# Editing a minibinder against a DUF3037 protein

The target was a DUF3037 domain-containing protein from Actinomycetes.

Target sequence: MKIPYEYAVIQAVPRIERGELINVGVVLYCQRQDFLDARTHLDPDRLRALDPAADVPAIGAALAAWGRTCAGGGPSAGMKLGERFRWLVAPRSTILRAGPVHMGLAEDPAAELERLADLLVR

Starting binder sequence: NYNFDPDGMIREADEGMATAKKIGAATDSIELQSLADTVIDAGDDLKRHANRIKNEGADDEAAEFLNFAQAEFRLQFQRMMNEAIRLAQ

Predicted structure:
Amino acid sequence: MKIPYEYAVIQAVPRIERGELINVGVVLYCQRQDFLDARTHLDPDRLRALDPAADVPAIGAALAAWGRTCAGGGPSAGMKLGERFRWLVAPRSTILRAGPVHMGLAEDPAAELERLADLLVR
Amino acid sequence: NYNFDPDGMIREADEGMATAKKIGAATDSIELQSLADTVIDAGDDLKRHANRIKNEGADDEAAEFLNFAQAEFRLQFQRMMNEAIRLAQ
């Protein structure tokens, strides 16, 4: 049975003033199955093509924090998964940010997350 | 200093959540049902943060979360209403 989910692409914008971006992950939330997770992939060559001076290790560390927030680590104690998702995908003018939230239907949110990561990021 | 109206925020959440429940029950649209469910979830978040302020007072962190929860609730309510209007056209 297919059920609704929401996702957003995680984007890296190494030079905020230029607005150029690459996709570096997907975060997916399915309320009905209490599912929140992310898949990330940071290609240093693509990032440096946009900004040769990019601090790739710092961006990678910040990106890893998205996965930990999904799992309930860090300062998100007490937040439900939907609140964490909305916090993560809220519009921001930061180096790492979410693109627009999209809706879809899937039978298995974990499988759909992998499919979207392969399609949109890797 | 903080200048919140937690009781007003709780009323706003209750009213929007009631509207979302009616919309979700009346539609065959899976997309609109999902948006309505999101409004209800975000409203519950707003009420939790407003009640925390009432019971425990405000600090910078609590104020940030309450302001965020209110903005998110209003955003999600607008998303739901926009889709409901779109489907009625």
């Amino acid at each position: 049975m297919k059920i609704p989910y929401e996702y957003a692409v995680i984007q890296a914008v190494p030079r905020i003033e230029r607005g150029e971006l690459i996709n570096v992950g997907v975060v997916l939330y399915c309320q009905r199955q209490d599912f929140l997770d992310a898949r990330t992939h940071l290609d240093p060559d693509r990032l440096r093509a946009l900004d040769p001076a990019a601090d790739v290790p710092a961006i990678g560390a910040a990106l890893a924090a998205w996965g930990r927030t999904c799992a309930g680590g860090g300062p998100s104690a007490g937040m439900k998964l939907g609140e964490r998702f909305r916090w993560l995908v809220a519009p921001r003018s930061t180096i790492l940010r979410a693109g627009p939230v999209h809706m879809g239907l899937a039978e298995d949110p974990a499988a759909e997350l992998e499919r979207l990561a392969d399609l949109l990021v890797r | 200093n903080y200048n919140f109206d937690p009781d007003g925020m709780i009323r706003e959440a209750d009213e929007g959540m009631a509207t979302a429940k009616k919309i979700g029950a009346a539609t065959d649209s899976i997309e609109l049902q999902s948006l309505a469910d999101t409004v209800i979830d975000a409203g519950d978040d707003l009420k939790r943060h407003a009640n925390r302020i009432k019971n425990e007072g405000a600090d910078d962190e609590a104020a940030e979360f309450l302001n965020f929860a209110q903005a998110e609730f209003r955003l999600q309510f607008q998303r739901m209403m926009n889709e409901a209007i779109r489907l009625a056209q």

All structures and binding changes described here were computed, not measured.

## Round 1: I30W

For the binder carrying I30W, predicted association with the target was strongly favored over that of the starting design. Ile30, on the binder's second helix, had touched only the target's Pro4. Tryptophan kept that contact and reached across to Met103, Gly104 and Leu105 on the target's strands.

The broad indole ring probably covered this largely nonpolar patch more fully, outweighing losses elsewhere that included salt bridges to target Lys80. This variant became the parent, the design on which further edits were made.

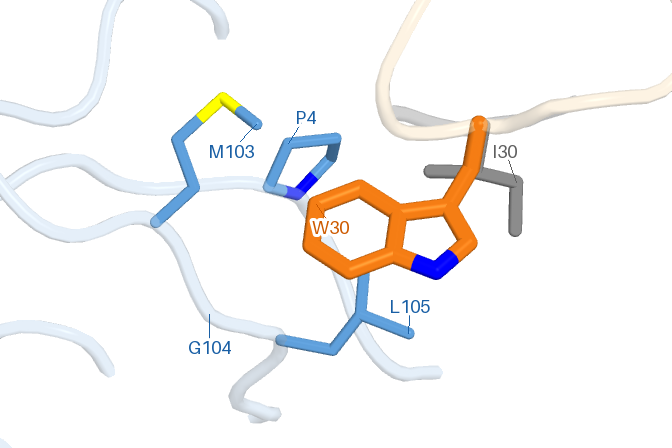
I30W beside target Pro4, Met103, Gly104 and Leu105, with the old side chain in gray, the new one in orange and target residues in blue. In every panel, a dashed line is a polar contact in that particular model; the text follows the consensus of the predictions, so the two can differ.

## Round 2: E31F and D41L

With E31F and D41L, the binder was predicted to grip the target far worse. In the parent's second helix, Glu31 had rested against target Met103, and Asp41 had formed a salt bridge with target Arg86. The variant could not be placed reliably on the target, so there were no new contacts to interpret, and neither edit could be singled out. Both were dropped.

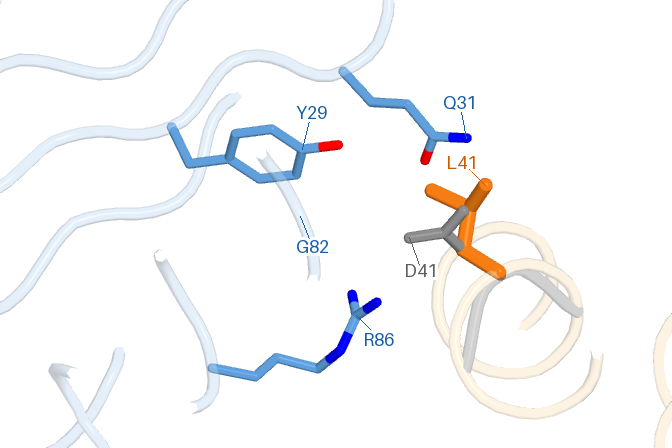
D41L, with the variant laid onto the parent's pose, near target Tyr29, Gln31, Gly82 and Arg86.

## Round 3: S34H and E72D

Together, S34H and E72D left the binder holding the target more tightly in the model. On the second helix, Ser34 had only grazed target Pro4 and Met103, whereas histidine settled against both and against target Glu6. On the third helix, Asp72 kept the contact that glutamate had made with target Arg86 and added a salt bridge to it.

Elsewhere, binder Asp45 and Arg79 paired with target Lys80 and Glu6, respectively. Fuller packing and better charge pairing may both have helped, but their shares could not be separated. The double variant became the parent.

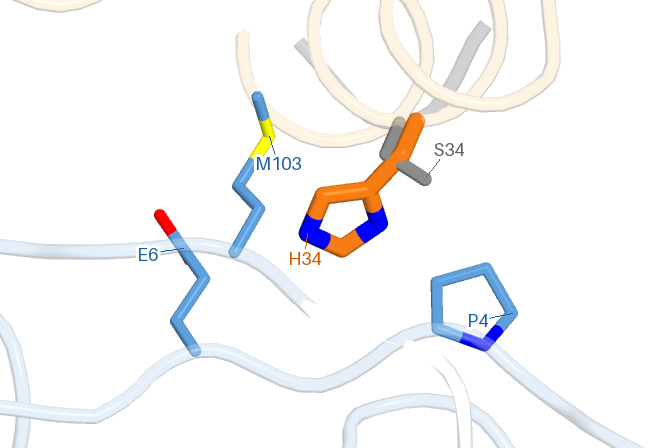
S34H with target Pro4, Glu6 and Met103.

## Round 4: W30I and H34Y

The variant combining W30I and H34Y had weaker predicted binding than the parent. Binder Ile30 reached only Pro4, giving up the target's Met103, Gly104 and Leu105. Binder Tyr34 retained histidine's contacts and added a hydrogen bond to target Glu6. The uncovered patch seemed the likelier cause, although this pair alone could not establish that. The parent was kept.

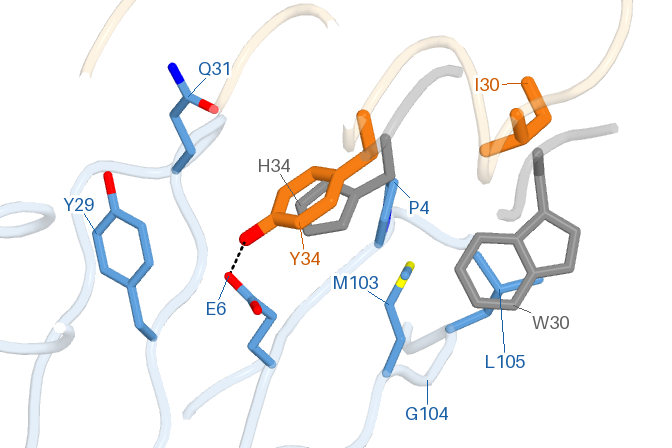
H34Y and W30I among target residues including Pro4, Glu6, Met103 and Leu105.

## Round 5: E31I

E31I left computed binding about where it was. Both glutamate and isoleucine at this binder position lay against target Met103, and the hydrophobic replacement found no additional partner. The carbon portion of glutamate may already have supplied what this contact needed. The edit was not carried forward.

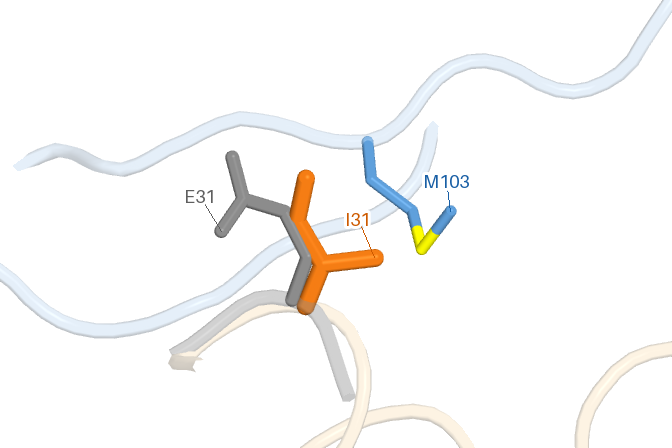
E31I next to target Met103.

## Round 6: W30I

On its own, W30I was predicted to reduce affinity. The binder again lost its reach from position 30 to target Met103, Gly104 and Leu105, retaining only Pro4. This isolated the edit suspected in round 4 and suggested that being hydrophobic was not enough here: the side chain also needed breadth to span the patch. Trp30 stayed.

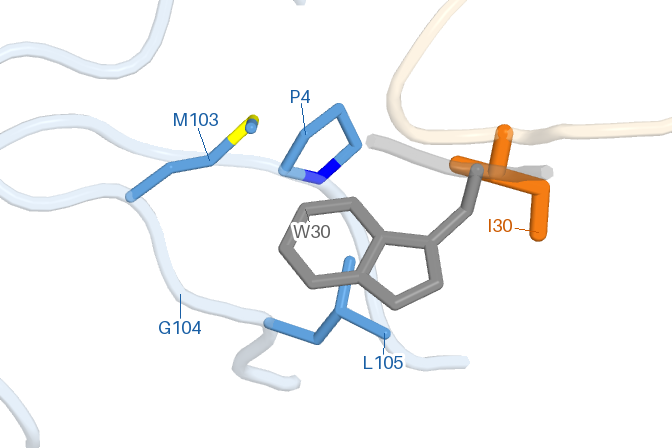
W30I with target Pro4, Met103, Gly104 and Leu105.

## Round 7: D41K and H49Y

For the binder carrying D41K and H49Y, modelled association was disfavored relative to the parent. Binder Asp41 had formed salt bridges with target Lys80 and Arg86, while lysine lay against target Gln31 instead. Farther along the second helix, Tyr49 hydrogen-bonded to target Glu83 just as histidine had.

A positive charge near two basic target residues may have been unwelcome, though a cost from the larger tyrosine could not be excluded. Neither edit was kept.

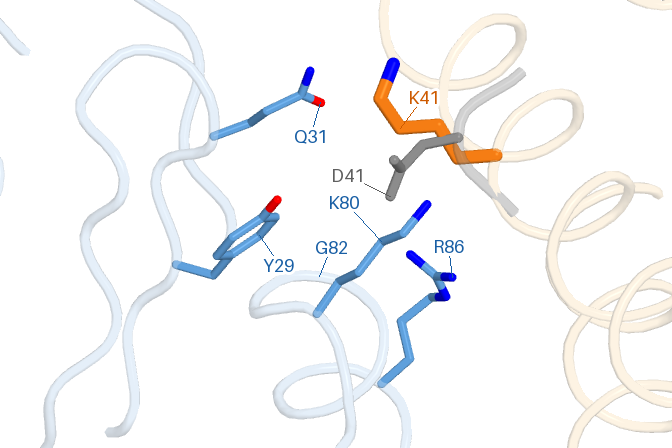
D41K near target Gln31, Lys80 and Arg86.

## Round 8: A42G and F68L

With A42G and F68L, the binder's predicted grip was much worse. Phe68, on its third helix, had lain against both Arg86 and Trp87 of the target, but leucine reached only Trp87. Binder position 42 hardly met target Arg86 as either alanine or glycine.

An aromatic face can interact favorably with arginine's charged group, which leucine cannot reproduce. Glycine also tends to destabilize helices, so both edits may have contributed. The parent stood.

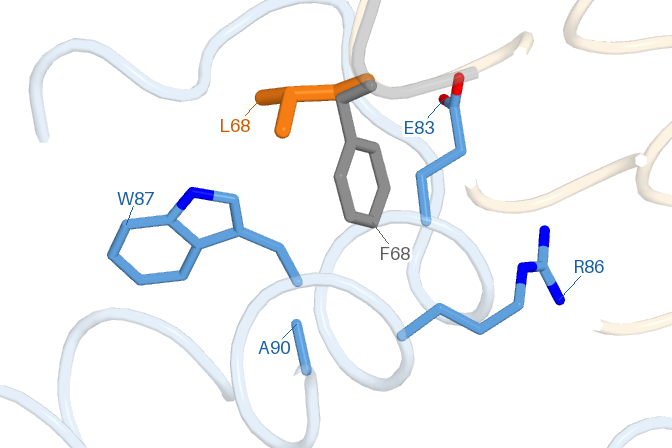
F68L beside target Glu83, Arg86, Trp87 and Ala90.

## Round 9: W30F and E31R

W30F and E31R were expected to leave the binder attached far less tightly. Binder Phe30 touched only Leu105 of the target patch that tryptophan had spanned, while binder Arg31 maintained the contact with target Met103. The smaller ring was plausibly a poor substitute for indole, but the charge reversal next door could also have mattered. Both edits were discarded.

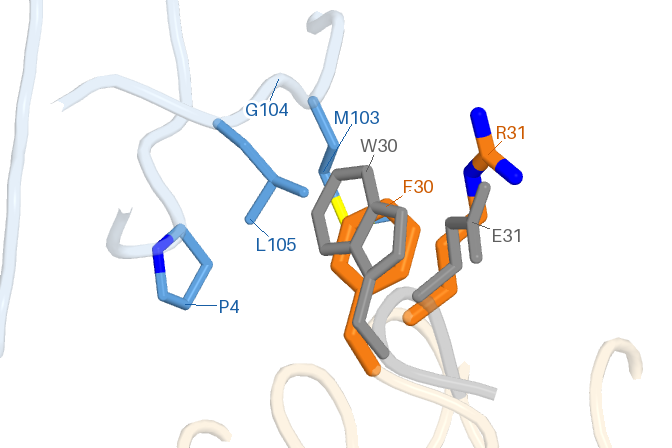
W30F and E31R with target Pro4, Met103, Gly104 and Leu105.

## Round 10: D41H

The D41H variant's computed binding was on par with the parent's. Histidine gave up aspartate's salt bridges to target Lys80 and Arg86, and instead leaned on target Gln31 and hydrogen-bonded to it. Binder Asp37 also gained a hydrogen bond to that glutamine. These new polar contacts may have offset the lost charge pairs. With no clear gain, Asp41 remained.

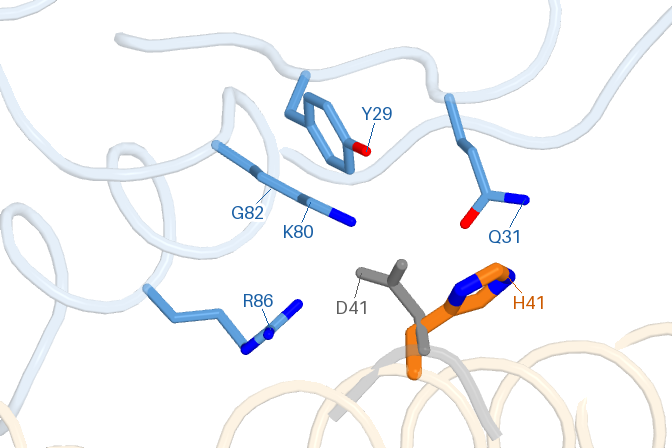
D41H near target Gln31, Lys80 and Arg86.

## Round 11: D45Y

The predicted effect of D45Y was to weaken binding. Asp45, on the binder's second helix, had bridged to target Lys80 and Arg86 while sitting close to the like-charged target Glu83. Tyrosine kept only a contact with Glu83, and binder His49 lost its hydrogen bond to that residue. The bulky ring may have disturbed this polar cluster beyond simply removing a charge. The edit was set aside.

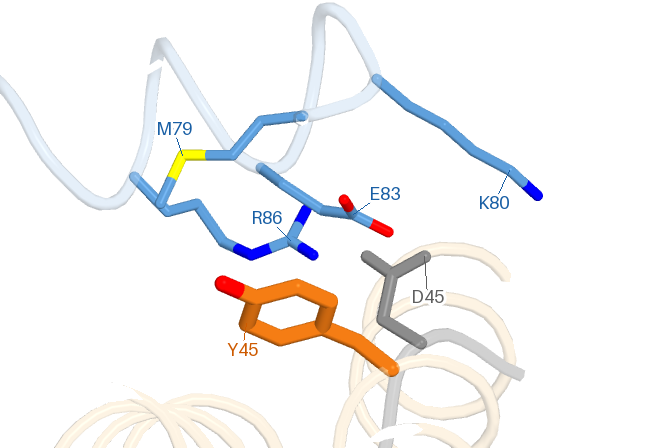
D45Y among target Met79, Lys80, Glu83 and Arg86.

## Round 12: R48K

R48K was an affinity-neutral change in the model. Lysine lost the salt bridge that binder Arg48 had made with target Glu83 and remained near the like-charged target Lys80. Meanwhile binder Asp44, a helical turn away, gained a bridge to Lys80. One charge pair may have replaced another, and the parent was retained.

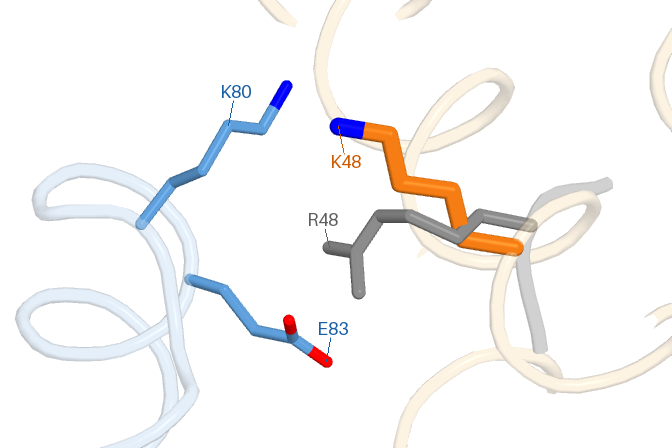
R48K with target Lys80 and Glu83.

## Round 13: D41Q

For the binder carrying D41Q, predicted association roughly matched the parent's. Glutamine exchanged the salt bridges with target Lys80 and Arg86 for a hydrogen bond to target Gln31, much as histidine had. Binder position 41 therefore seemed able to do without a negative charge when another polar contact was available. The edit was not adopted.

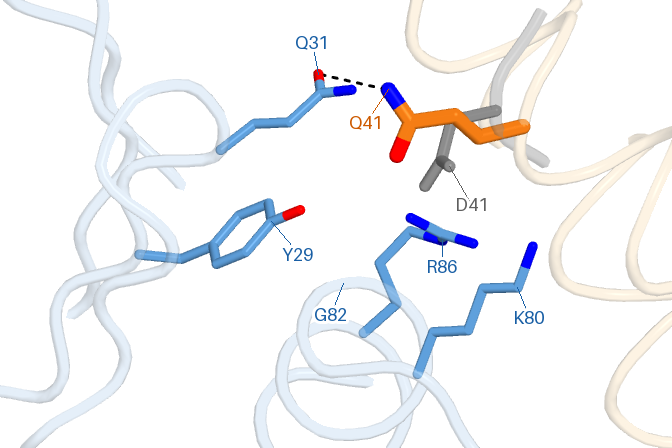
D41Q near target Gln31, Lys80 and Arg86.

## Round 14: H34Y

With H34Y alone, the binder was predicted to grip about the same. Either ring fitted against target Pro4, Glu6 and Met103, and tyrosine's added hydrogen bond to Glu6 brought no evident benefit, perhaps because it replaced bonds to water. This supported W30I as the source of the loss in round 4. The parent kept His34.

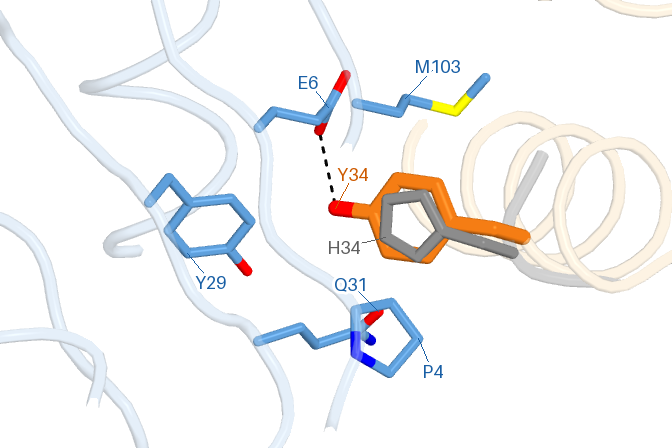
H34Y beside target residues including Pro4, Glu6 and Met103.

## Round 15: L35E

According to the prediction, L35E left the binder less tightly bound. Leucine and glutamate at this second-helix position both touched target Met103, so the contacts did not explain the result. One possibility is the cost of partly burying a carboxylate against a nonpolar side chain. Leu35 was retained.

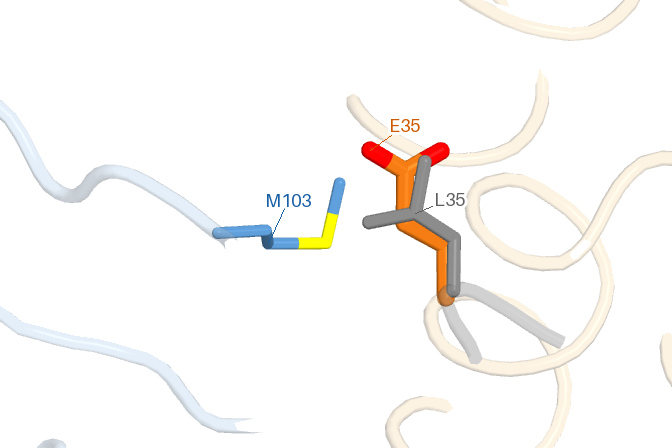
L35E next to target Met103.

## Round 16: F68A

Modelled binding of the F68A variant was weaker than the parent's. Phenylalanine had covered target Arg86 and Trp87, whereas alanine made no lasting contact with the target. Binder Asp45 also lost its bridge to target Lys80. This single edit supported the inference from round 8 that the ring mattered against the target's helix, and Phe68 stayed.

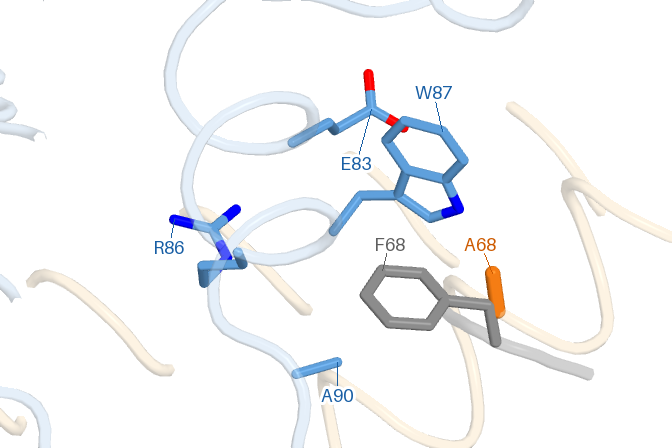
F68A with target Glu83, Arg86, Trp87 and Ala90.

## Round 17: D37H and D45S

D37H and D45S together left predicted binding essentially unchanged. Binder Asp37 had only brushed target Gln31 and Arg32, and histidine found no stable partner. Binder Ser45 lost the salt bridges to target Lys80 and Arg86, but also removed a negative charge beside target Glu83.

Those effects may have cancelled, which would point to bulk as tyrosine's problem in round 11, although serine was not tested alone. Neither edit was carried forward.

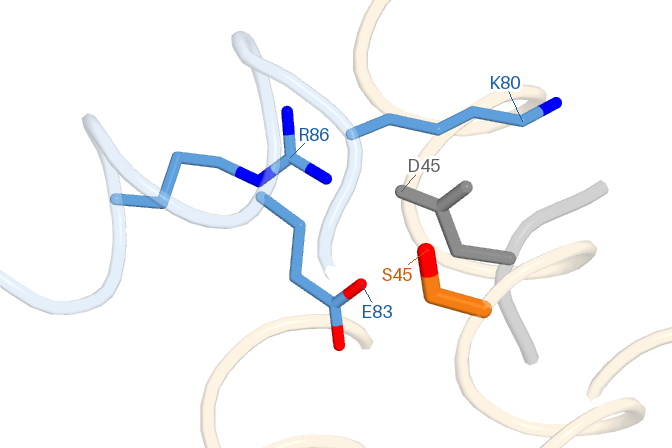
D45S near target Lys80, Glu83 and Arg86.

## What this target wants from a binder

The best design overall came from round 3. It carried I30W, S34H and E72D, and was predicted to bind far better than the start.

Final binder sequence: NYNFDPDGMIREADEGMATAKKIGAATDSWELQHLADTVIDAGDDLKRHANRIKNEGADDEAAEFLNFAQADFRLQFQRMMNEAIRLAQ

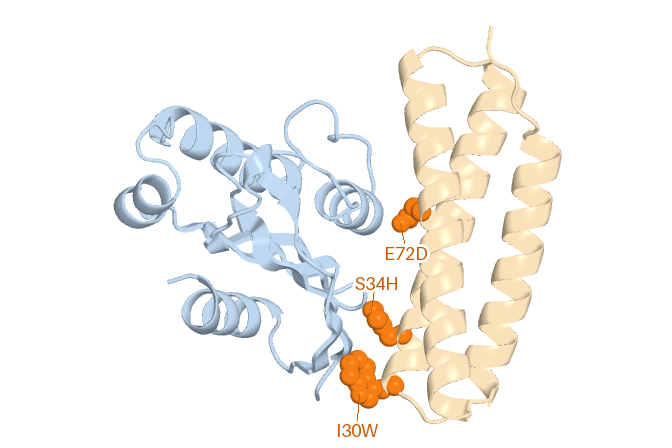
The final complex, with the target in pale blue, the binder in pale orange and the side chains changed by I30W, S34H and E72D as orange spheres.

Against the target's strands, the predictions favored broad nonpolar coverage, above all from binder Trp30 across target Pro4, Met103, Gly104 and Leu105. Nearby on the binder, leucine was preferred to glutamate at position 35, histidine and tyrosine served equally at 34, and position 31 accepted glutamate or isoleucine.

Against the target's helix, they favored an aromatic ring at binder position 68, lying on target Arg86 and Trp87, with polar residues around it. Binder Asp72 paired with that arginine, though its benefit was seen only together with His34. Individual salt bridges were more negotiable: binder position 41 accepted aspartate, histidine or glutamine, and 48 either arginine or lysine.

The predictions argued against shrinking binder Trp30 or Phe68, putting a negative charge at 35, or placing a bulky ring at 45. Leucine or lysine at 41 and glycine at 42 also warranted caution, although each appeared only alongside another edit.